Q: The target is programmed cell death protein 5 from green plants (Viridiplantae).

Target sequence: MADEQQRLAAMMAAQGGKGAPSQEEMEAQEEAKRSAEEQRRAMLASCMTNEARERLSRIAIVKPEKARGVENMILAAAQRGALTAKVSEERLVQLLEQVNEREGASKPKITIQRRRPNLFDDD

Starting minibinder: SDEDELTPAVKERAKRALLRNHEYRLRVERRLARIIRESAASGEISEDEAEKRLRRLRAIAAPVAGQIERFYGSLN

Predicted starting complex, target first:
Amino acid sequence: MADEQQRLAAMMAAQGGKGAPSQEEMEAQEEAKRSAEEQRRAMLASCMTNEARERLSRIAIVKPEKARGVENMILAAAQRGALTAKVSEERLVQLLEQVNEREGASKPKITIQRRRPNLFDDD
Amino acid sequence: SDEDELTPAVKERAKRALLRNHEYRLRVERRLARIIRESAASGEISEDEAEKRLRRLRAIAAPVAGQIERFYGSLN
Repeated sequence: MADEQQRLAAMMAAQGGKGAPSQEEMEAQEEAKRSAEEQRRAMLASCMTNEARERLSRIAIVKPEKARGVENMILAAAQRGALTAKVSEERLVQLLEQVNEREGASKPKITIQRRRPNLFDDD
Repeated sequence: SDEDELTPAVKERAKRALLRNHEYRLRVERRLARIIRESAASGEISEDEAEKRLRRLRAIAAPVAGQIERFYGSLN
């Protein structure tokens, strides 16, 4: 009887992250997630025109994974120093096409060429 | 347009906003860490589980200051 209670406790501990968070912890987790999202949004806002951000928000409603991929490309380019101007709406469309190419290719190997620097390293 | 260009003035304004967000995130992260430690002290979660959650929080939090510096150093 006691061994089974210990086994149940071990199983619940082994499920990782269980021991349901208190209401206070859940609220703090939500606030931490919100603050991290706001940091990401602020970084993107420093690198994108208003028109580009508005377009991306509309895309994120319908295709959130595609929007995320483009955001990652923009942030990576900014961290490399590849941006001389904010990403315009027209440039955003080009990046969306690059994300489609990377996601649509489930066939052989596509990993070789890095097209992303080509869009941000203008010459 | 001038506002679309990453001039030093535009970059400096963006850096200030990101630092304010960073200060807010530090307060939120400290609050979450306190709640996790209190849950372990009360026995609500194990010490191993608390350390796991704290490690995850630290992995998210620790690079932010360096990330801001690298991000805006690259834009300068």

A: The structures and the effects of edits on the interface are all computational predictions, not measurements.

Q: The first trial pairs L32F with S74D. Binder L32, in helix 1, rests against target A28 and Q29, while S74, in helix 2, only grazes target A78, Q79 and G81. What happens?

A: The modelled interaction gets much weaker, and the binder can no longer be placed with confidence. The larger ring may fit poorly, or the new negative charge may be unwelcome, but the two effects cannot be separated. Neither edit is kept.

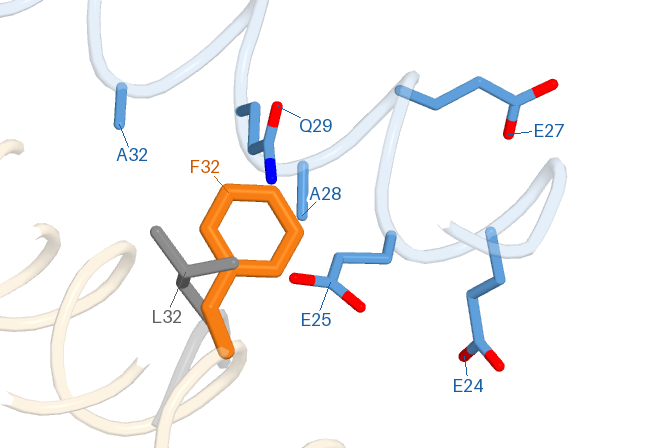
L32F is overlaid on the earlier pose, with the old side chain gray, the new one orange and target residues, including A28 and Q29, blue. Only one of the repeated predictions is pictured each time, with dashes for its possible hydrogen bonds; the text goes by what most predictions agree on, which may be fewer bonds.

Q: What about D4L? Binder D4 sits in the opening loop, where its backbone hydrogen bonds to the backbone of target K86.

A: It comes out far behind the starting design in the prediction, with no reliable pose. Leucine could make the same backbone bond, so that contact alone does not explain the result. Perhaps aspartate helps the loop adopt a suitable shape.

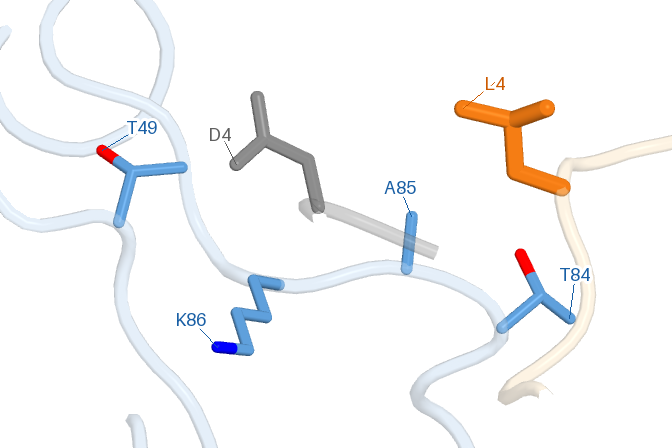
D4L is overlaid on the earlier pose near target T84, A85 and K86.

Q: Binder F71, in helix 2, lies against target M43, C47 and A78. How does F71N fare?

A: This edit greatly weakens the modelled interaction and leaves the binder's position uncertain. Those target residues form a nonpolar patch, which a small, polar asparagine probably covers much less well than an aromatic ring. The start remains the best design so far.

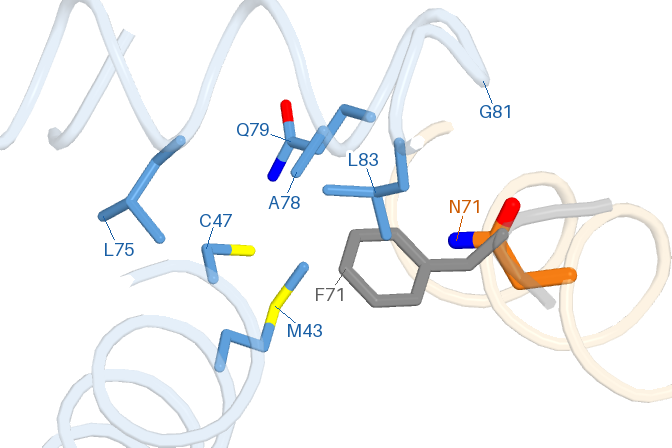
F71N is shown with target residues including M43, C47 and A78.

Q: The next trial is I35R, in helix 1. The binder's isoleucine touches target E24 and E25. What is the result?

A: The modelled interaction gets stronger, making this the best design so far. R35 lies against target E24 and forms salt bridges with E24 and E27. A positive side chain likely suits this acidic stretch better than a hydrocarbon does.

The pose also shifts. Binder L18 gains contact with target Q39, and binder N21 hydrogen bonds to the side chain and backbone of target S35. Meanwhile, binder Y24 loses its hydrogen bond to target E31 and its packing against S35, and binder R25 leaves target A36.

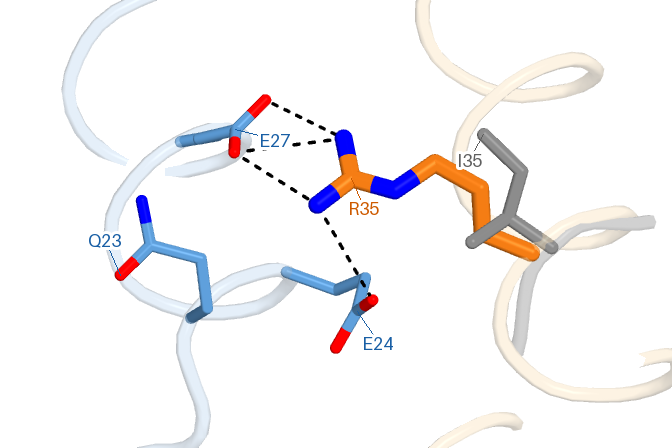
I35R is shown near target Q23, E24 and E27, with the old binder overlaid on the new pose.

Q: With I35R carried forward, what does R58L do? Binder R58 is in helix 2 and has no consistent contact with the target.

A: The variant falls far behind in the prediction, and no dependable arrangement of the two chains emerges. The contacts do not explain this. The arginine may matter to the binder's own structure or overall charge.

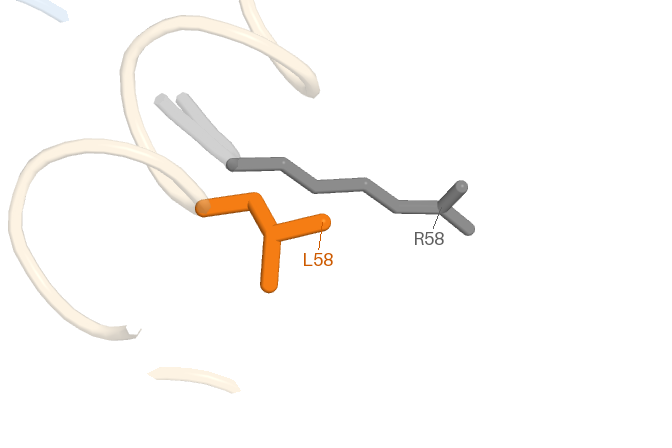
R58L is overlaid on the earlier pose, with no target residue close enough to draw.

Q: Binder R56, also in helix 2, lies against target E25, forms a salt bridge with it, and hydrogen bonds to the backbone of target A14. What follows from R56D?

A: A much weaker modelled interaction, without a trustworthy pose. Aspartate is shorter and puts a negative charge near target E25, so it plausibly turns attraction into repulsion. R56 stays.

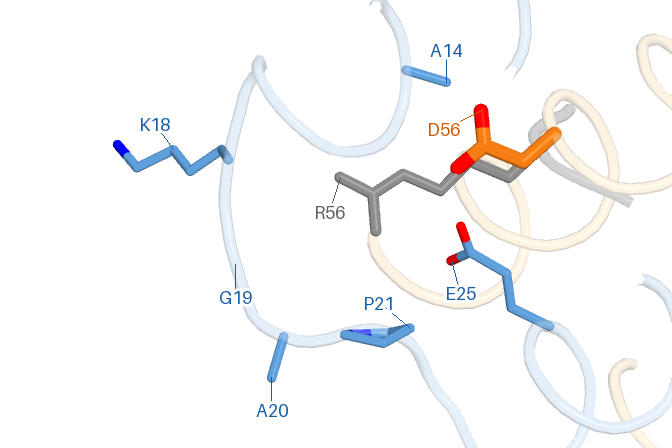
R56D is overlaid on the earlier pose near target A14, K18 and E25.

Q: The binder's own A14, in helix 1, just brushes target S46. How does A14M compare?

A: It comes out about level in the prediction and is not kept. Methionine reaches target M43 and S46, and the pose shifts. Binder Y24 now meets target R34, and binder V64 meets target A32 as binder R25 loses it. Binder R56 also ends up near target K18, another positive charge, which may offset the added packing.

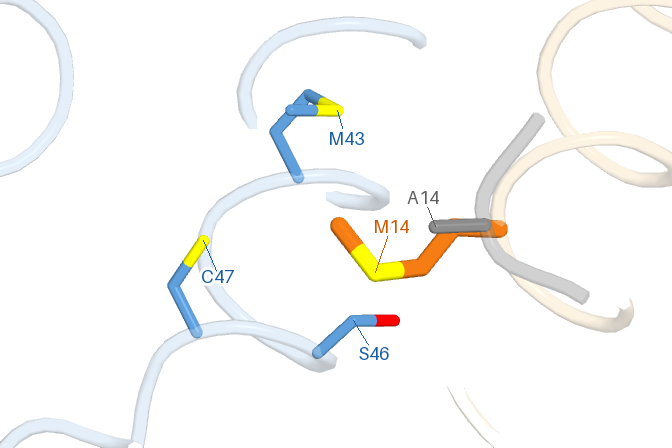
A14M is shown beside target M43, S46 and C47.

Q: In the best design so far, binder R53 in helix 2 touches target S22. What about R53P?

A: The modelled interaction becomes far weaker, and the binder's placement is unresolved. Proline lacks the backbone hydrogen that a helix uses for bonding, so distortion of helix 2 is a likely contributor, along with the loss of arginine itself.

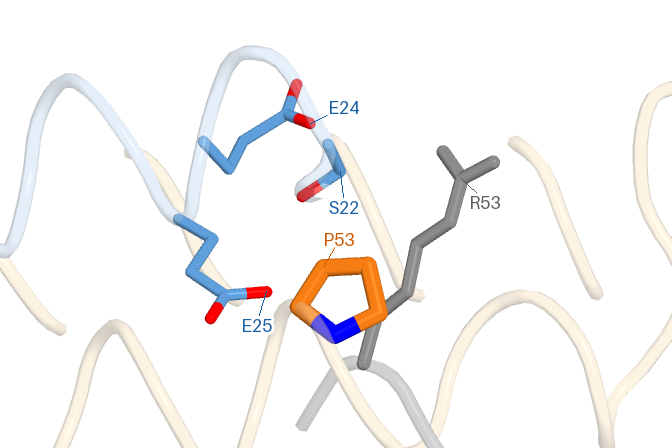
R53P is overlaid on the earlier pose near target S22, E24 and E25.

Q: Next come L32G and L75E together. Binder L32 now sits against target E24, E27 and A28, while binder L75, in helix 2, skims target A78. How does the pair do?

A: It lands far behind in the prediction, with too uncertain a pose to read contacts from. Glycine removes a packing side chain and can loosen a helix, while glutamate brings charge near a nonpolar surface. Either could be responsible, and both leucines stay.

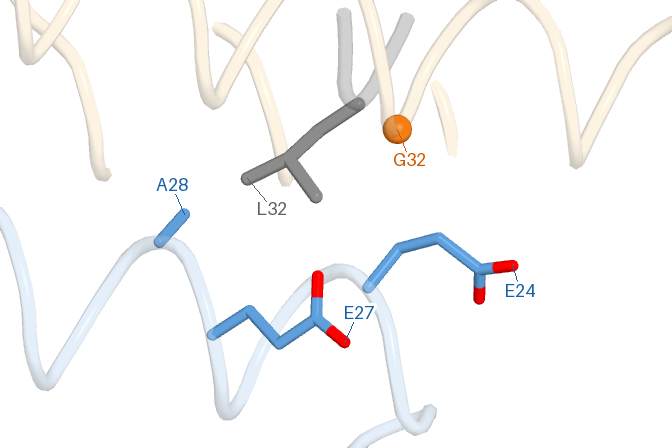
L32G is shown with target E24, E27 and A28.

Q: R56L returns to the binder arginine that contacts target E25 and the backbone of target A14. What does leucine do there?

A: It makes the modelled interaction much weaker, with no convincing placement. Leucine is uncharged and comfortable in helices, so repulsion alone cannot account for both results at this position. Losing arginine's salt bridge and hydrogen bond is a likelier shared cause.

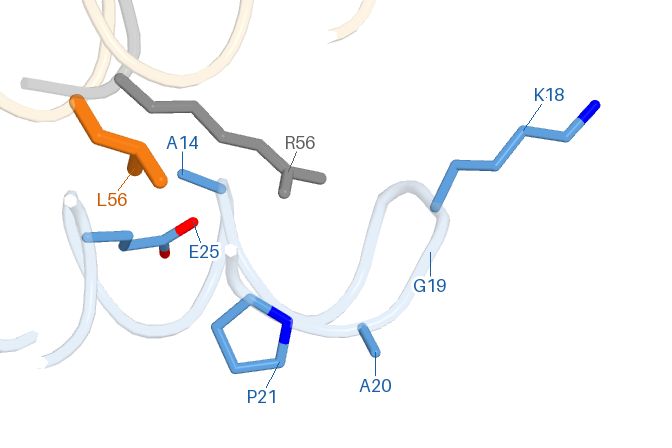
R56L is overlaid on the earlier pose near target A14, P21 and E25.

Q: And R56E, replacing that same partner of target E25 and A14 with glutamate?

A: This also comes out far behind in the prediction and lacks a reliable pose. Glutamate reaches farther than aspartate but is still negative. Together, the substitutions suggest that this site needs arginine's positive charge and ability to donate hydrogen bonds.

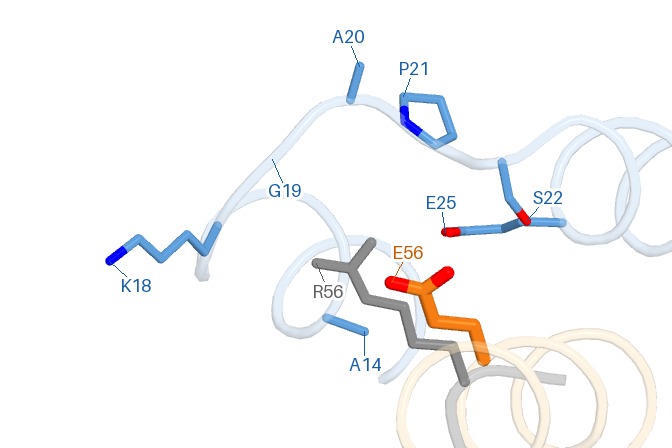
R56E is overlaid on the earlier pose near target A14, S22 and E25.

Q: Binder I60, in helix 2, nestles against target E25, A28 and Q29. What is the effect of I60T?

A: The modelled interaction weakens sharply. Threonine makes only glancing contact with target Q29 and A32, and the pose shifts. Binder N21 loses its hydrogen bond to the backbone of target S35 and its contact with E38, and binder V28 parts from target E31. Isoleucine's nonpolar bulk probably helps keep the helices seated, and it is retained.

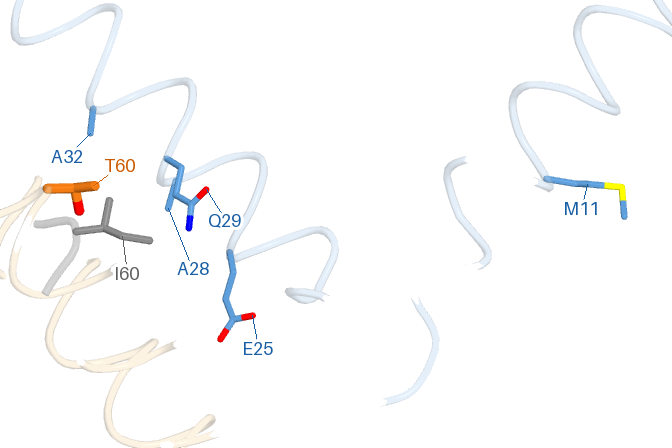
I60T is shown with target residues including E25, A28, Q29 and A32.

Q: A turn farther along helix 2, binder V64 lightly touches target R7 and Q39. What about V64N?

A: The modelled interaction is essentially unchanged, so valine stays. Asparagine finds no lasting target contact. In this pose, the valine apparently contributes little that can be lost.

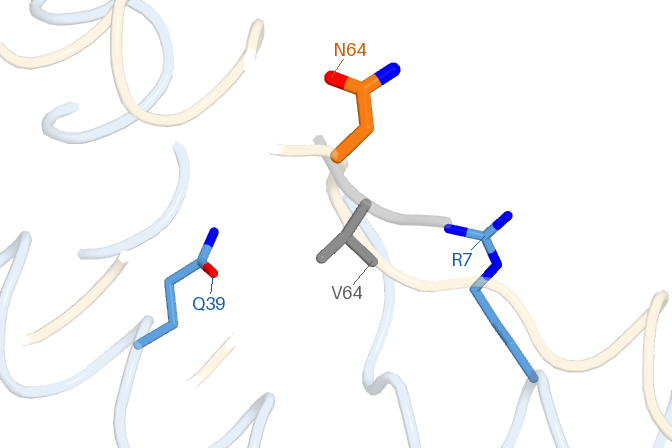
V64N is shown with target R7 and Q39.

Q: Binder S74, near the end of helix 2, now rests on target Q79 and hydrogen bonds to its backbone. How does S74A fare?

A: It comes out ahead in the prediction and joins I35R in the best design so far. Alanine still lies against target Q79, though the hydrogen bond is gone, so the contacts do not explain the gain. Alanine's preference for helices may help, and an exposed hydrogen bond may be worth little where water competes for it.

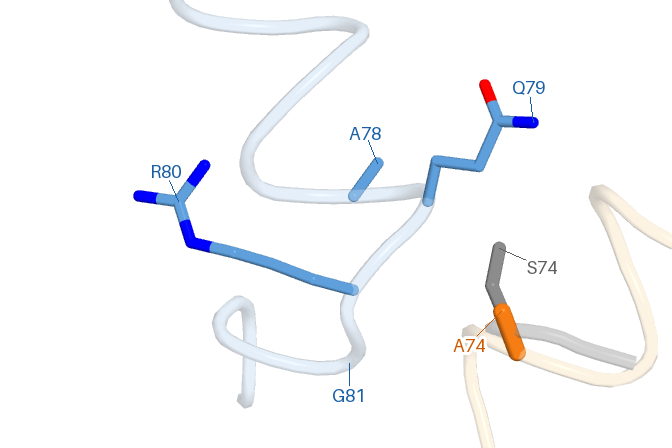
S74A is shown beside target A78, Q79, R80 and G81.

Q: On that design, the next trial combines I36N and I60V. Binder I36, in helix 1, touches target E24, and I60 still meets target E25, A28 and Q29. What happens?

A: The modelled interaction gets far weaker, and the binder has no well-defined position. Both edits remove nonpolar surface from the interface. That fits the need for bulk suggested by I60T, but this trial cannot show whether valine alone would be tolerated. Both isoleucines stay.

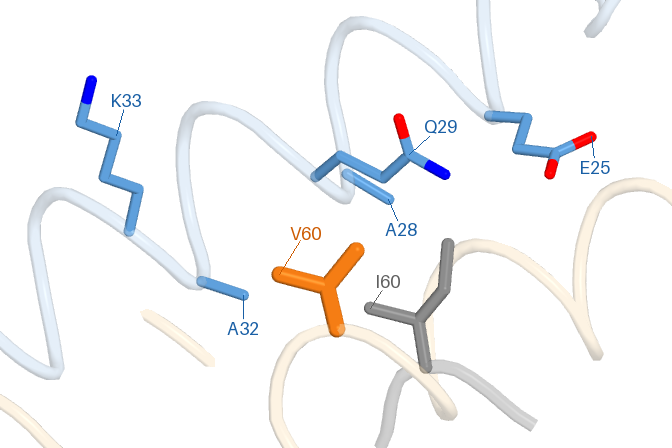
I60V is overlaid on the earlier pose near target E25, A28 and Q29.

Q: What about N21S with R53H? Binder N21, in helix 1, hydrogen bonds to target R34 and S35, including the S35 backbone, and touches E38. Binder R53 lies against target S22.

A: The prediction puts this pair far behind, without a credible pose. Serine may be too short to maintain asparagine's hydrogen bonds, and histidine lacks arginine's reach and dependable positive charge. Neither edit can be singled out, and neither is kept.

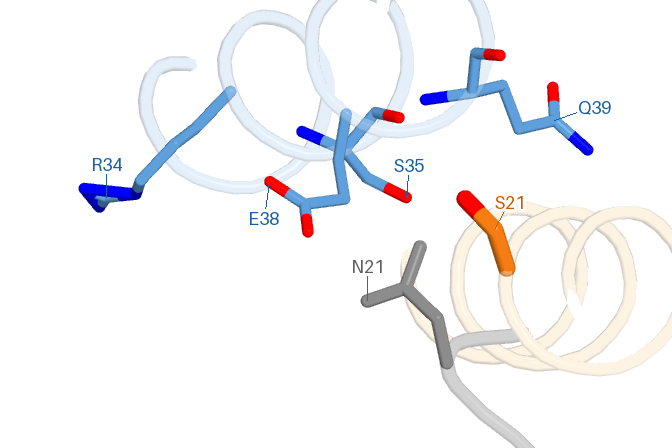
N21S is shown with target R34, S35, E38 and Q39.

Q: Binder R25, in helix 1, runs alongside target E31, A32 and S35. What does R25E do?

A: It leaves the modelled interaction much weaker and the arrangement of the chains in doubt. Placing glutamate beside target E31, on an already acidic helix, probably causes repulsion. The arginine stays.

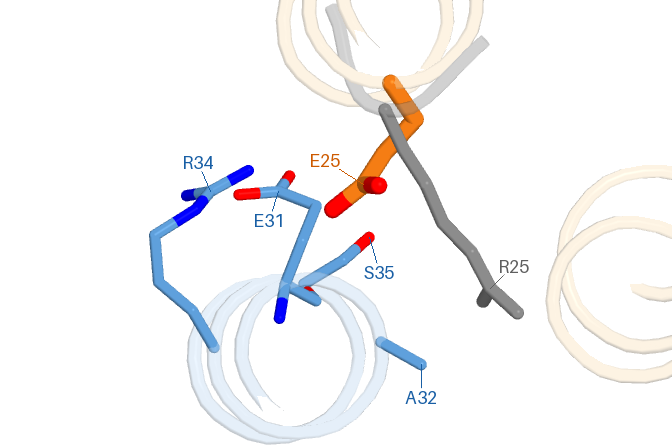
R25E is overlaid on the earlier pose near target E31, A32 and S35.

Q: Next are L6I and I68F. Binder L6, in the opening loop, touches target L83, T84 and A85, and binder I68, in helix 2, rests on target Q39. How does this pair compare?

A: The modelled interaction gets much stronger, and both edits are kept. I6 retains leucine's contacts, adds target C47 and K86, and forms a hydrogen bond between its backbone and that of target T84. F68 only grazes target Q39. Elsewhere, binder R25 gains a hydrogen bond to target S35, while binder V64 meets target A36 and hydrogen bonds through its own backbone to Q39.

Isoleucine favors extended backbones and may help the loops pair, while phenylalanine could affect how helix 2 sits. Neither edit is tried alone, so the gain belongs to the pair.

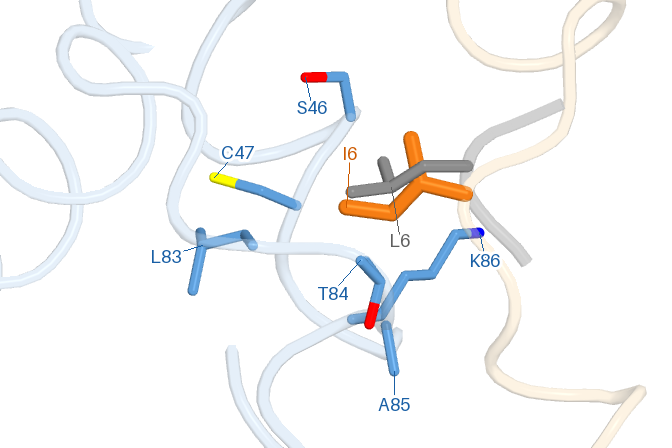
L6I is shown with target residues including C47, L83, T84, A85 and K86.

Q: Which design is best overall?

A: The one carrying L6I, I35R, I68F and S74A. It comes out far ahead of the start in the prediction, with a confidently modelled interface.

Its sequence: SDEDEITPAVKERAKRALLRNHEYRLRVERRLARRIRESAASGEISEDEAEKRLRRLRAIAAPVAGQFERFYGALN

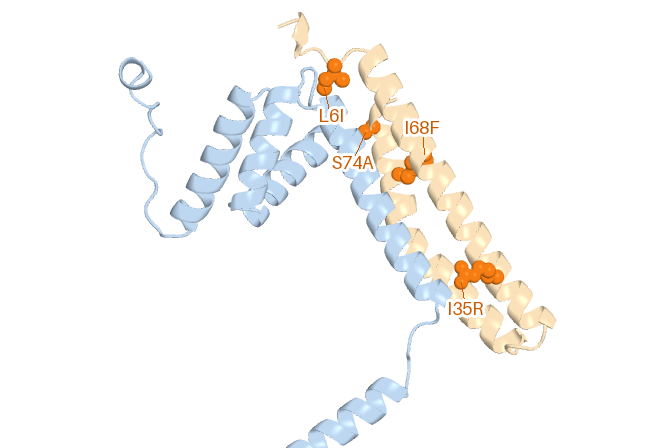
The whole final complex is shown with the target pale blue, the binder pale orange and the side chains that differ from the start as orange spheres.

Q: What does this target want from a binder?

A: The predictions favor positive side chains along its acidic helix: binder R35 facing target E24 and E27, R56 facing target E25, and R25 near target E31 and S35. Among these, they favor substantial aliphatic side chains, with binder L32 and I60 around target A28 and I36 against target E24. Binder N21 supplies hydrogen bonds to target R34 and S35. The evidence for L32, I36 and N21 comes only from paired edits.

At the other end, the predictions favor an aromatic binder F71 against the nonpolar patch around target M43, and a small alanine at binder position 74. They also favor a binder loop, with D4 and I6, that pairs its backbone with target K86 and T84, though the benefit of I6 is seen only alongside F68.

They argue against making binder R25 or R56 acidic, removing the charge at 56, putting small polar residues at 60 or 71, and placing proline within helix 2. Binder positions 14 and 64 tolerate the edits tried, but D4L and R58L suggest caution even where a side chain has no evident partner on the target.